Scientist: The starting design is a 65-residue minibinder against a permuted papain-like amidase of the YaeF/YiiX, C92 family, from Comamonadaceae.

Target: MRHTGSMVVAMAFMLMAIPVHAEPEAWRERVIAAVRPGAVVARRGLDNDPITQAVLLGQGGGRWSHVGIAVQLIPDGPIYIESAMPGAGTMLEKPEVFFSIEQALEGEVLLMPVDKVDAVQSAAKSLLGRPFDDQLALDDDGKKLYCTELVAIALRSAGVLKDLPMRSIPFLSQNVIAPDDLVAAASATVL

Starting design: MNVDELGLSPDAQAVYDALTPEERELAERYAETGDSKYLRMASEESIGRVPEAAVNLMIMMDLQQ

The two are predicted to dock like this:
């Protein structure tokens, strides 16, 4: 309700509308700036892989298609987002790449309580370099990981989550961790 | 980037040296940009080695900032 009439409040609002309009990327700048070590990050992607699309369809459509964990490689160093991607495995991206216009239509950052940050980062970094789990198998001892599995295992290892938020998806032989379920579980725990 | 000037440990240098020239270039571009597209250009056989080498480069780059 941006234009409602000739009231004084409406006129003040209209005067503020002359500044350069916030571009669609305004949310992008805000989430990039909000990233802190240990944070759980989520995005809705532009070009999702077929496995991610199958999970989103199976859960009746979803908001989030990809997740990661913010880590620092050295104390007080630059922040990277750790995630798992087809063709790349568990890997790092800068926040501005993770949330880039080429990769993200929408994003969110869930801050980690300060007393959990070190444990979450350590658990996440121990999973770097693992191949991507195209079979979505949670029972392969973490030798291959998909994005929600990576985050969920790191959070459980750090004591932030006790149970993995798994669900059954039609036509998949494995229970999976859906991105929306993971974000909901992480949000309920860290708030 | 000039990898010789980064001061990689002997183990990190060995990981980097085991890469092909093409894989080294991908690891360097990935480390400099933080853009995973350079990992997706690597072959499946090198998927673990290129990211490991790149993380070692990132660590040294971060220490020098």
């Amino acid at each position: 309700m941006r234009h409602t009439g000739s009231m004084v409040v409406a006129m003040a609002f209209m005067l503020m509308a002359i500044p350069v309009h916030a571009e669609p990327e305004a949310w992008r700048e805000r989430v990039i700036a909000a990233v802190r070590p240990g944070a759980v990050v989520a995005r809705r992607g532009l070009d999702n892989d077929p496995i991610t699309q199958a999970v989103l369809l199976g859960q009746g459509g979803g908001r989030w298609s990809h997740v990661g964990i913010a880590v620092q490689l050295i104390p007080d160093g630059p922040i990277y987002i750790e995630s798992a991607m087809p063709g790349a495995g568990t890997m790092l991206e800068k926040p501005e790449v993770f949330f880039s216009i080429e990769q993200a239509l929408e994003g969110e950052v869930l801050l980690m309580p300060v007393d959990k940050v070190d444990a979450v980062q350590s658990a996440a970094k121990s999973l770097l370099g693992r191949p991507f789990d195209d079979q979505l198998a949670l029972d392969d001892d973490g030798k291959k990981l998909y994005c929600t599995e990576l985050v969920a295992i790191a959070l459980r290892s750090a004591g932030v989550l006790k149970d993995l938020p798994m669900r059954s998806i039609p036509f998949l032989s494995q229970n999976v961790i859906a991105p929306d379920d993971l974000v909901a579980a992480a949000s309920a725990t860290v708030l | 980037m000039n990898v010789d000037e980064l001061g990689l440990s002997p183990d990190a240098q060995a990981v980097y040296d085991a890469l092909t020239p093409e894989e080294r270039e991908l690891a360097e571009r990935y480390a400099e940009t933080g853009d995973s597209k350079y990992l997706r250009m690597a072959s499946e056989e090198s998927i673990g080695r290129v990211p490991e080498a790149a993380v070692n480069l990132m660590i040294m780059m971060d220490l020098q900032q």

How does it sit?

Colleague: Binder Tyr30, Gly34 and Ser36 hydrogen-bond to target Leu92, Lys94 and Glu93, respectively. The binder's last helix lies against target Leu73, Ile74 and Tyr80. All structures and binding outcomes here come from computation, not measurement.

Scientist: What does I47V do to the binder?

Colleague: It is predicted to be advantageous and gives us the current lead. Ile47 rests on target loop residues Gly87 and Ala88, while the shorter valine only grazes them. These contacts don't explain the gain.

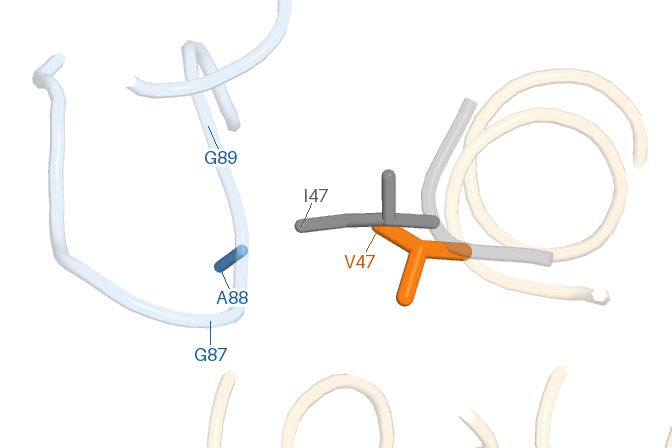
I47V near target Gly87, Ala88 and Gly89, with the old side chain gray, the new one orange and target residues blue. The close-ups each come from a single predicted structure, whose polar contacts are dashed; the text goes by what most predictions agree on, which may be fewer bonds.

Scientist: And S36G+E44P?

Colleague: The pair is expected to help, and both changes carry forward. In helix 3, Gly36 gives up serine's packing against target Met91 and Glu93 but hydrogen-bonds to Glu93 through its backbone. Binder loop position 44 has no steady contact either way. Proline might stiffen that loop, but neither change can be credited alone.

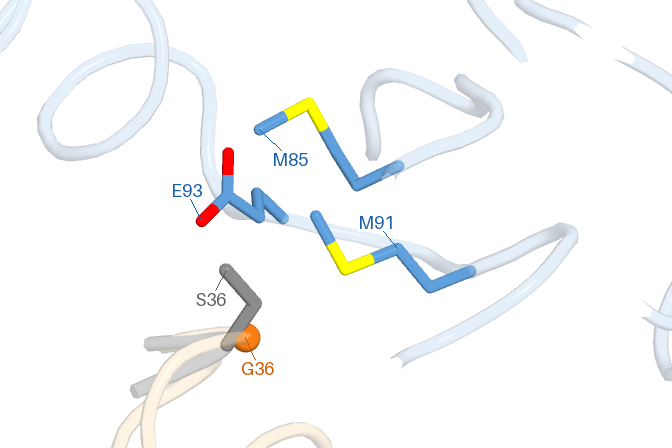
S36G beside target Met85, Met91 and Glu93.

Scientist: What about R40V+Q65D?

Colleague: That is predicted to be very damaging. Binder Arg40 skims the target around Ala88 and Glu93, and terminal Gln65 brushes target Pro78. The new design has no reliable placement. Its extra negative charge might be unwelcome near target Glu93.

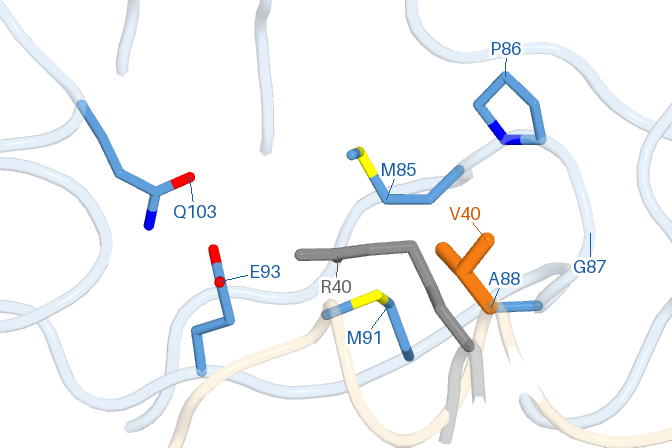
R40V near target Met85, Ala88, Glu93 and Gln103.

Scientist: How does Y30V fare?

Colleague: It is expected to be a much weaker binder. Tyr30, in helix 2, lies against target Leu92 and hydrogen-bonds to its backbone. Valine loses both contacts, presumably because it is short and has no hydroxyl.

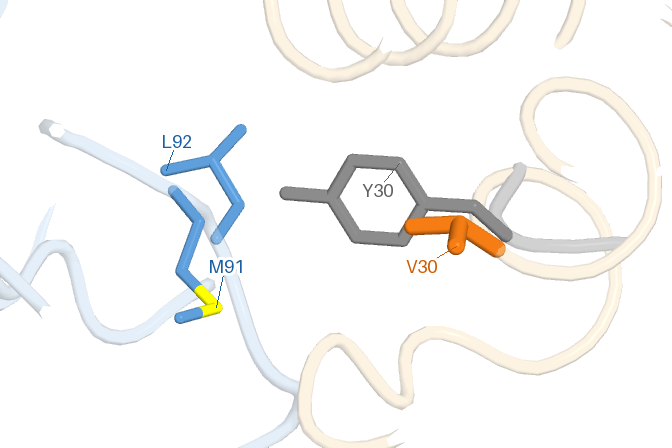
Y30V beside target Met91 and Leu92.

Scientist: And V55P+L63I, in helix 4?

Colleague: They are expected to hurt badly. Binder Ile63 keeps leucine's contact with target Ile74, but Pro55 loses most of valine's contact with target Leu73. Proline may also distort the helix, though its effect isn't isolated.

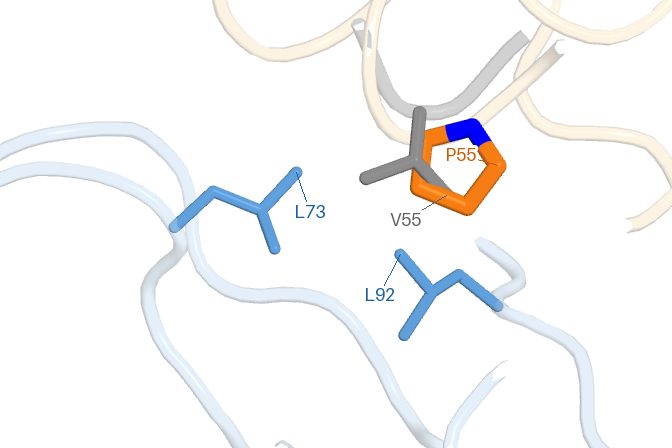
V55P near target Leu73 and Leu92.

Scientist: What happens with D35E?

Colleague: The change is predicted to be highly damaging. Glutamate keeps this loop position's contact with target Val97 and no longer sits near the like charge of target Glu93. However, binder Gly34 loses its backbone bond to target Lys94, suggesting that loop geometry outweighs charge relief.

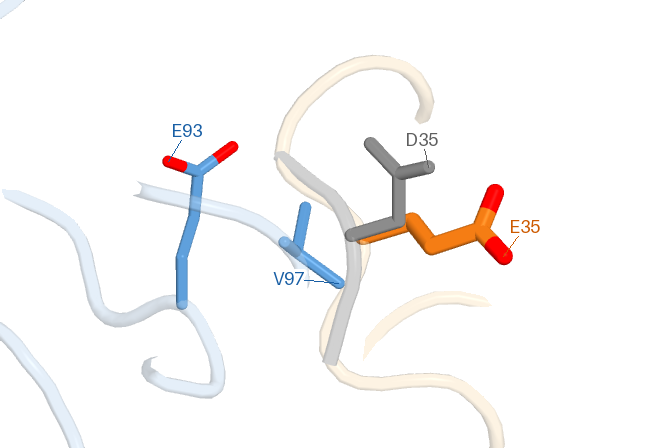
D35E beside target Glu93 and Val97.

Scientist: How about G36H+L63I?

Colleague: This design is expected to be a far weaker binder. Its Ile63 still meets target Ile74, while His36 trades glycine's bond to target Glu93 for packing on Met91 and a bond to Gln103. The neighboring binder loop loses target Lys94 and Val97, perhaps displaced by the ring.

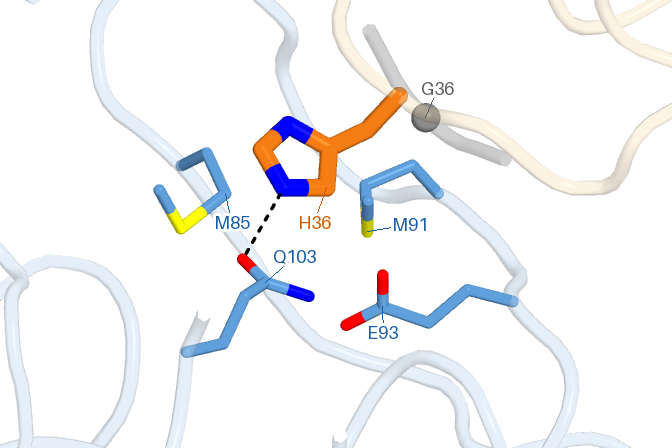
G36H among target Met85, Met91, Glu93 and Gln103.

Scientist: And Y30M+G34W?

Colleague: Together they are predicted to be severely damaging, leaving no trustworthy pose. Methionine lacks the hydroxyl for bonding to target Leu92, and tryptophan may disrupt the backbone pairing with target Lys94. Either could be responsible.

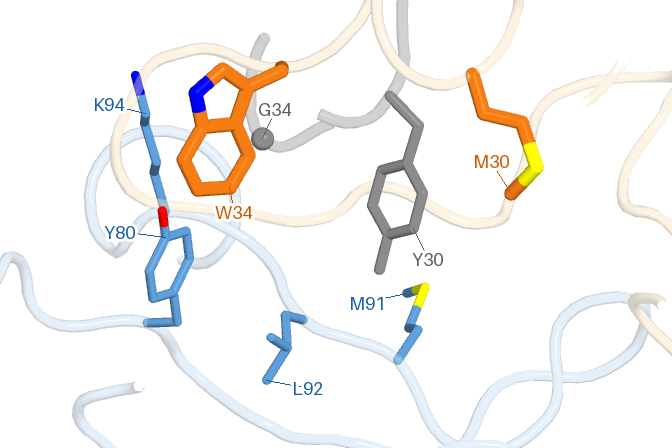
Y30M+G34W laid onto the earlier design's pose, near target Tyr80, Met91, Leu92 and Lys94.

Scientist: What does D62N do?

Colleague: It is expected to hurt greatly. Asp62, in helix 4, nestles against target Ile74, Pro78 and Tyr80, hydrogen-bonding to the tyrosine. With asparagine, the binder's placement becomes uncertain. The two are similar in size, so the charged carboxylate probably matters.

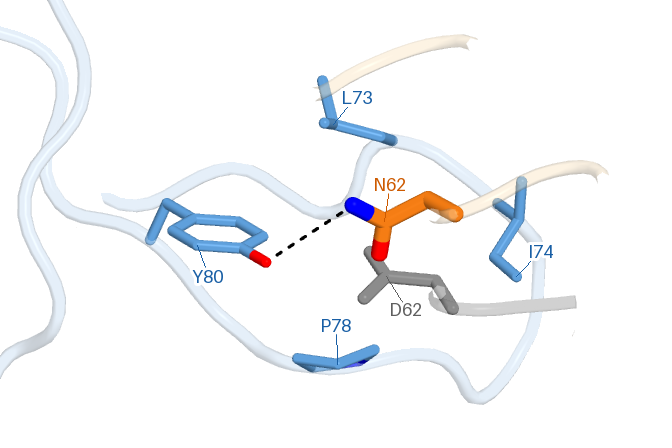
D62N among target Leu73, Ile74, Pro78 and Tyr80.

Scientist: And Y30F?

Colleague: A much weaker binder is expected. The ring still touches target Leu92, but the hydrogen bond disappears, the pose shifts, and contacts with target Lys94 and Val97 go. Tyrosine's hydroxyl seems to hold this design in register.

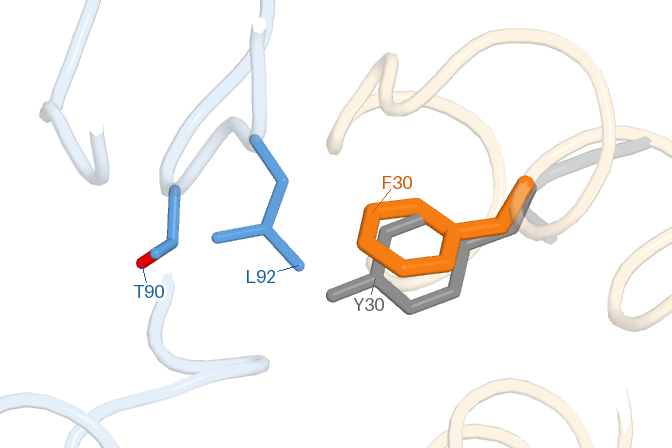
Y30F near target Thr90 and Leu92, with the old binder laid onto the new pose.

Scientist: What about G36A+M58H?

Colleague: That pair is predicted to be very damaging, and no dependable pose emerges. Alanine may crowd glycine's approach to target Glu93, while polar histidine may fit poorly where binder Met58 lay against target Leu73 and Tyr80. Their effects can't be separated.

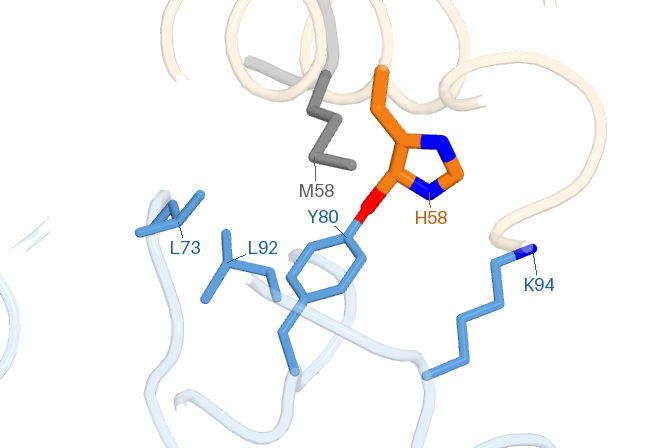
M58H near target Leu73, Tyr80, Leu92 and Lys94.

Scientist: And G36K?

Colleague: It is expected to hurt severely. Glycine's backbone bonds to target Glu93, and although lysine could in principle pair with that acid, the complex has no convincing arrangement. Room probably matters more than charge here.

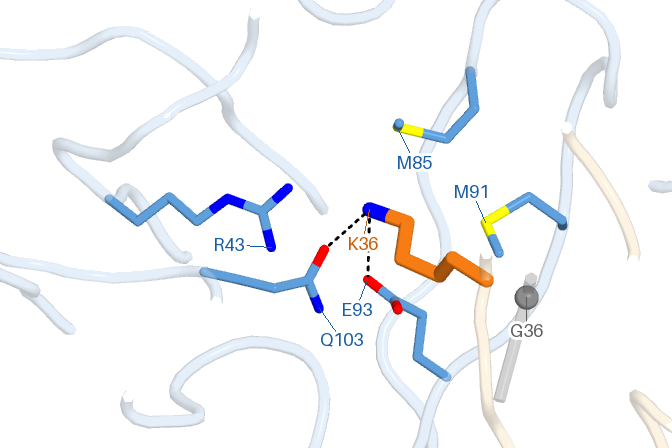
G36K near target Arg43, Met91, Glu93 and Gln103.

Scientist: How does P51N fare?

Colleague: It is expected to be a much stronger binder and becomes the current lead. Pro51, in helix 4, has no lasting target contact, whereas asparagine hydrogen-bonds to the backbone of target Thr90. That bond plausibly contributes, and removing proline may also relax the helix.

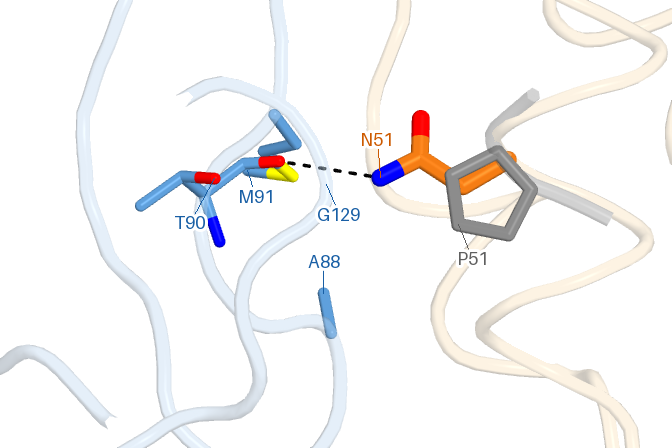
P51N near target Ala88, Thr90, Met91 and Gly129.

Scientist: What about N51S?

Colleague: Serine is predicted to be tolerated, with little difference, so Asn51 stays. Serine only brushes target Thr90, without the hydrogen bond. The earlier gain may therefore owe much to removing proline.

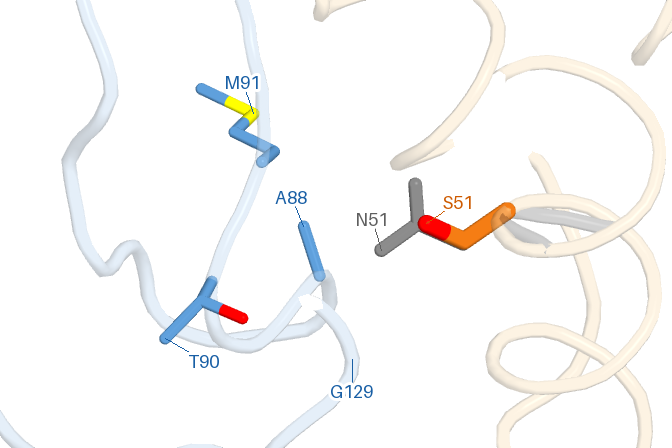
N51S near target Ala88, Thr90, Met91 and Gly129.

Scientist: And Y30A+V55R?

Colleague: The combination is predicted to be about neutral, and the current lead stands. Binder Ala30 loses target Leu92, but Arg55 reaches it while keeping valine's contact with target Leu128. Binder Arg40 and Asn51 gain bonds to the backbones of target Pro86 and Ala88, though some packing on Ala88 is lost. These gains may offset the missing tyrosine.

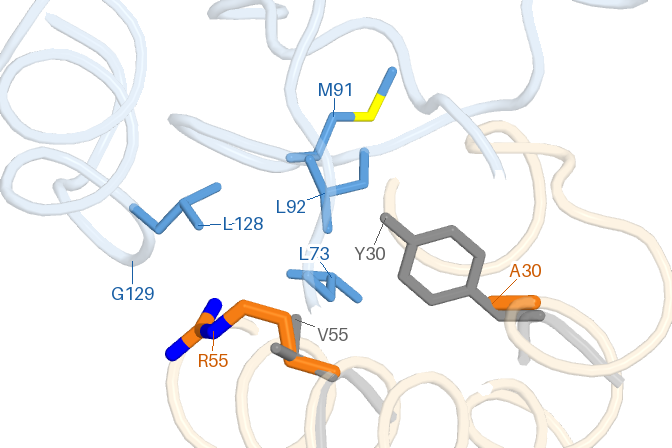
Y30A+V55R near target Leu73, Leu92 and Leu128.

Scientist: What happens with L39K+L63A?

Colleague: They are expected to hurt and aren't kept. In helix 3, Lys39 retains leucine's packing on target Ala88 and Met91 and adds bonds to the backbones of Ala88 and Thr90. But binder Asn51 loses its bond, Arg40 and Val47 lose target Ala88, and Ala63 scarcely reaches target Ile74. The losses apparently outweigh the new bonds.

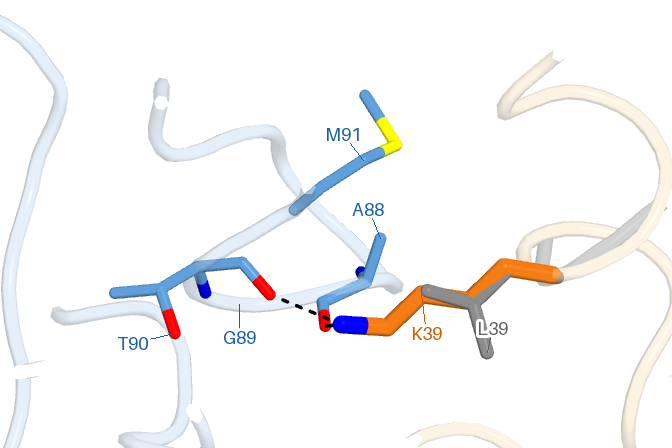
L39K beside target Ala88, Gly89, Thr90 and Met91.

Scientist: How about reverting with V47I?

Colleague: That is predicted to be tolerated, without benefit, so valine remains. Both residues rest on target Ala88, although binder Arg40 loses its contact there. Valine's earlier advantage isn't evident in this background.

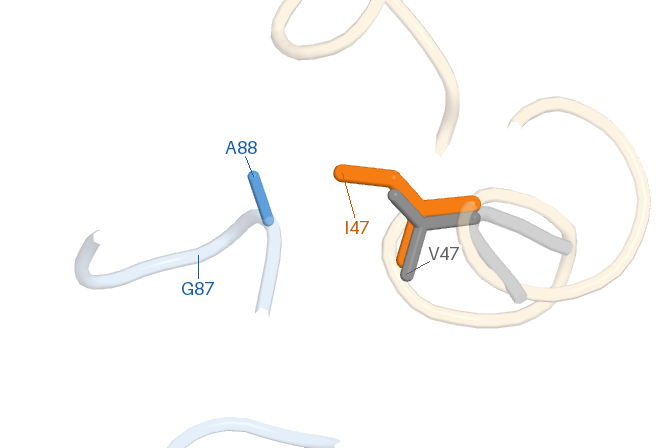
V47I beside target Gly87 and Ala88.

Scientist: And V47L?

Colleague: It is expected neither to help nor to hurt, leaving the current lead in place. Leucine meets target Ala88 as valine does, suggesting that several aliphatic shapes fit.

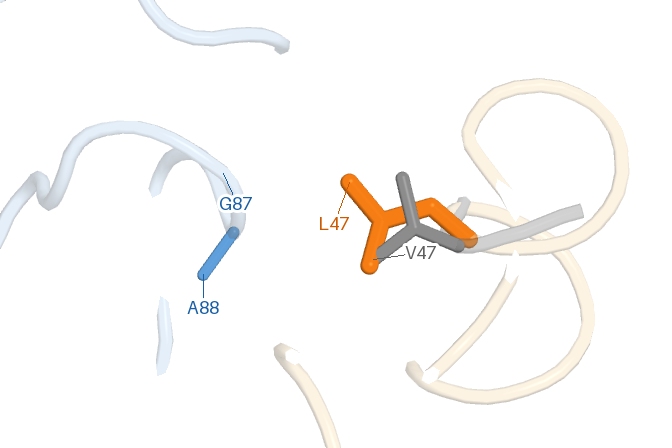
V47L beside target Gly87 and Ala88.

Scientist: Which design comes out best overall?

Colleague: The one carrying S36G+E44P+I47V+P51N. It is expected to be a much stronger binder than the start, with a confidently predicted interface.

Final design: MNVDELGLSPDAQAVYDALTPEERELAERYAETGDGKYLRMASPESVGRVNEAAVNLMIMMDLQQ

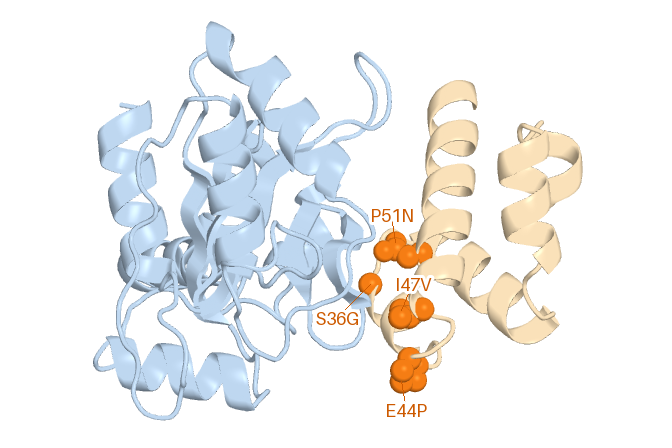
The final complex, with the target pale blue, the binder pale orange and side chains that differ from the start as orange spheres.

Scientist: What does this target want from a binder?

Colleague: The predictions favor hydrogen bonds along target Thr90 to Lys94. On the binder, that means Tyr30, the Gly34 and Asp35 loop, and a tiny residue at 36, preferably glycine. Asparagine or serine suits position 51, and valine, isoleucine or leucine suits 47.

They also favor keeping binder Asp62 bonded to target Tyr80, with nonpolar Met58, Ile59 and Leu63 covering target Leu73, Ile74 and Tyr80, and binder Leu39 against target Ala88 and Met91. Support for those nonpolar residues comes only from contacts and paired changes.

They disfavor bulk at binder position 36, lengthening Asp35, neutralizing Asp62, and proline at 51 or probably 55. Losing Tyr30 is predicted to be tolerated only in the design that also has Arg55 covering target Leu92.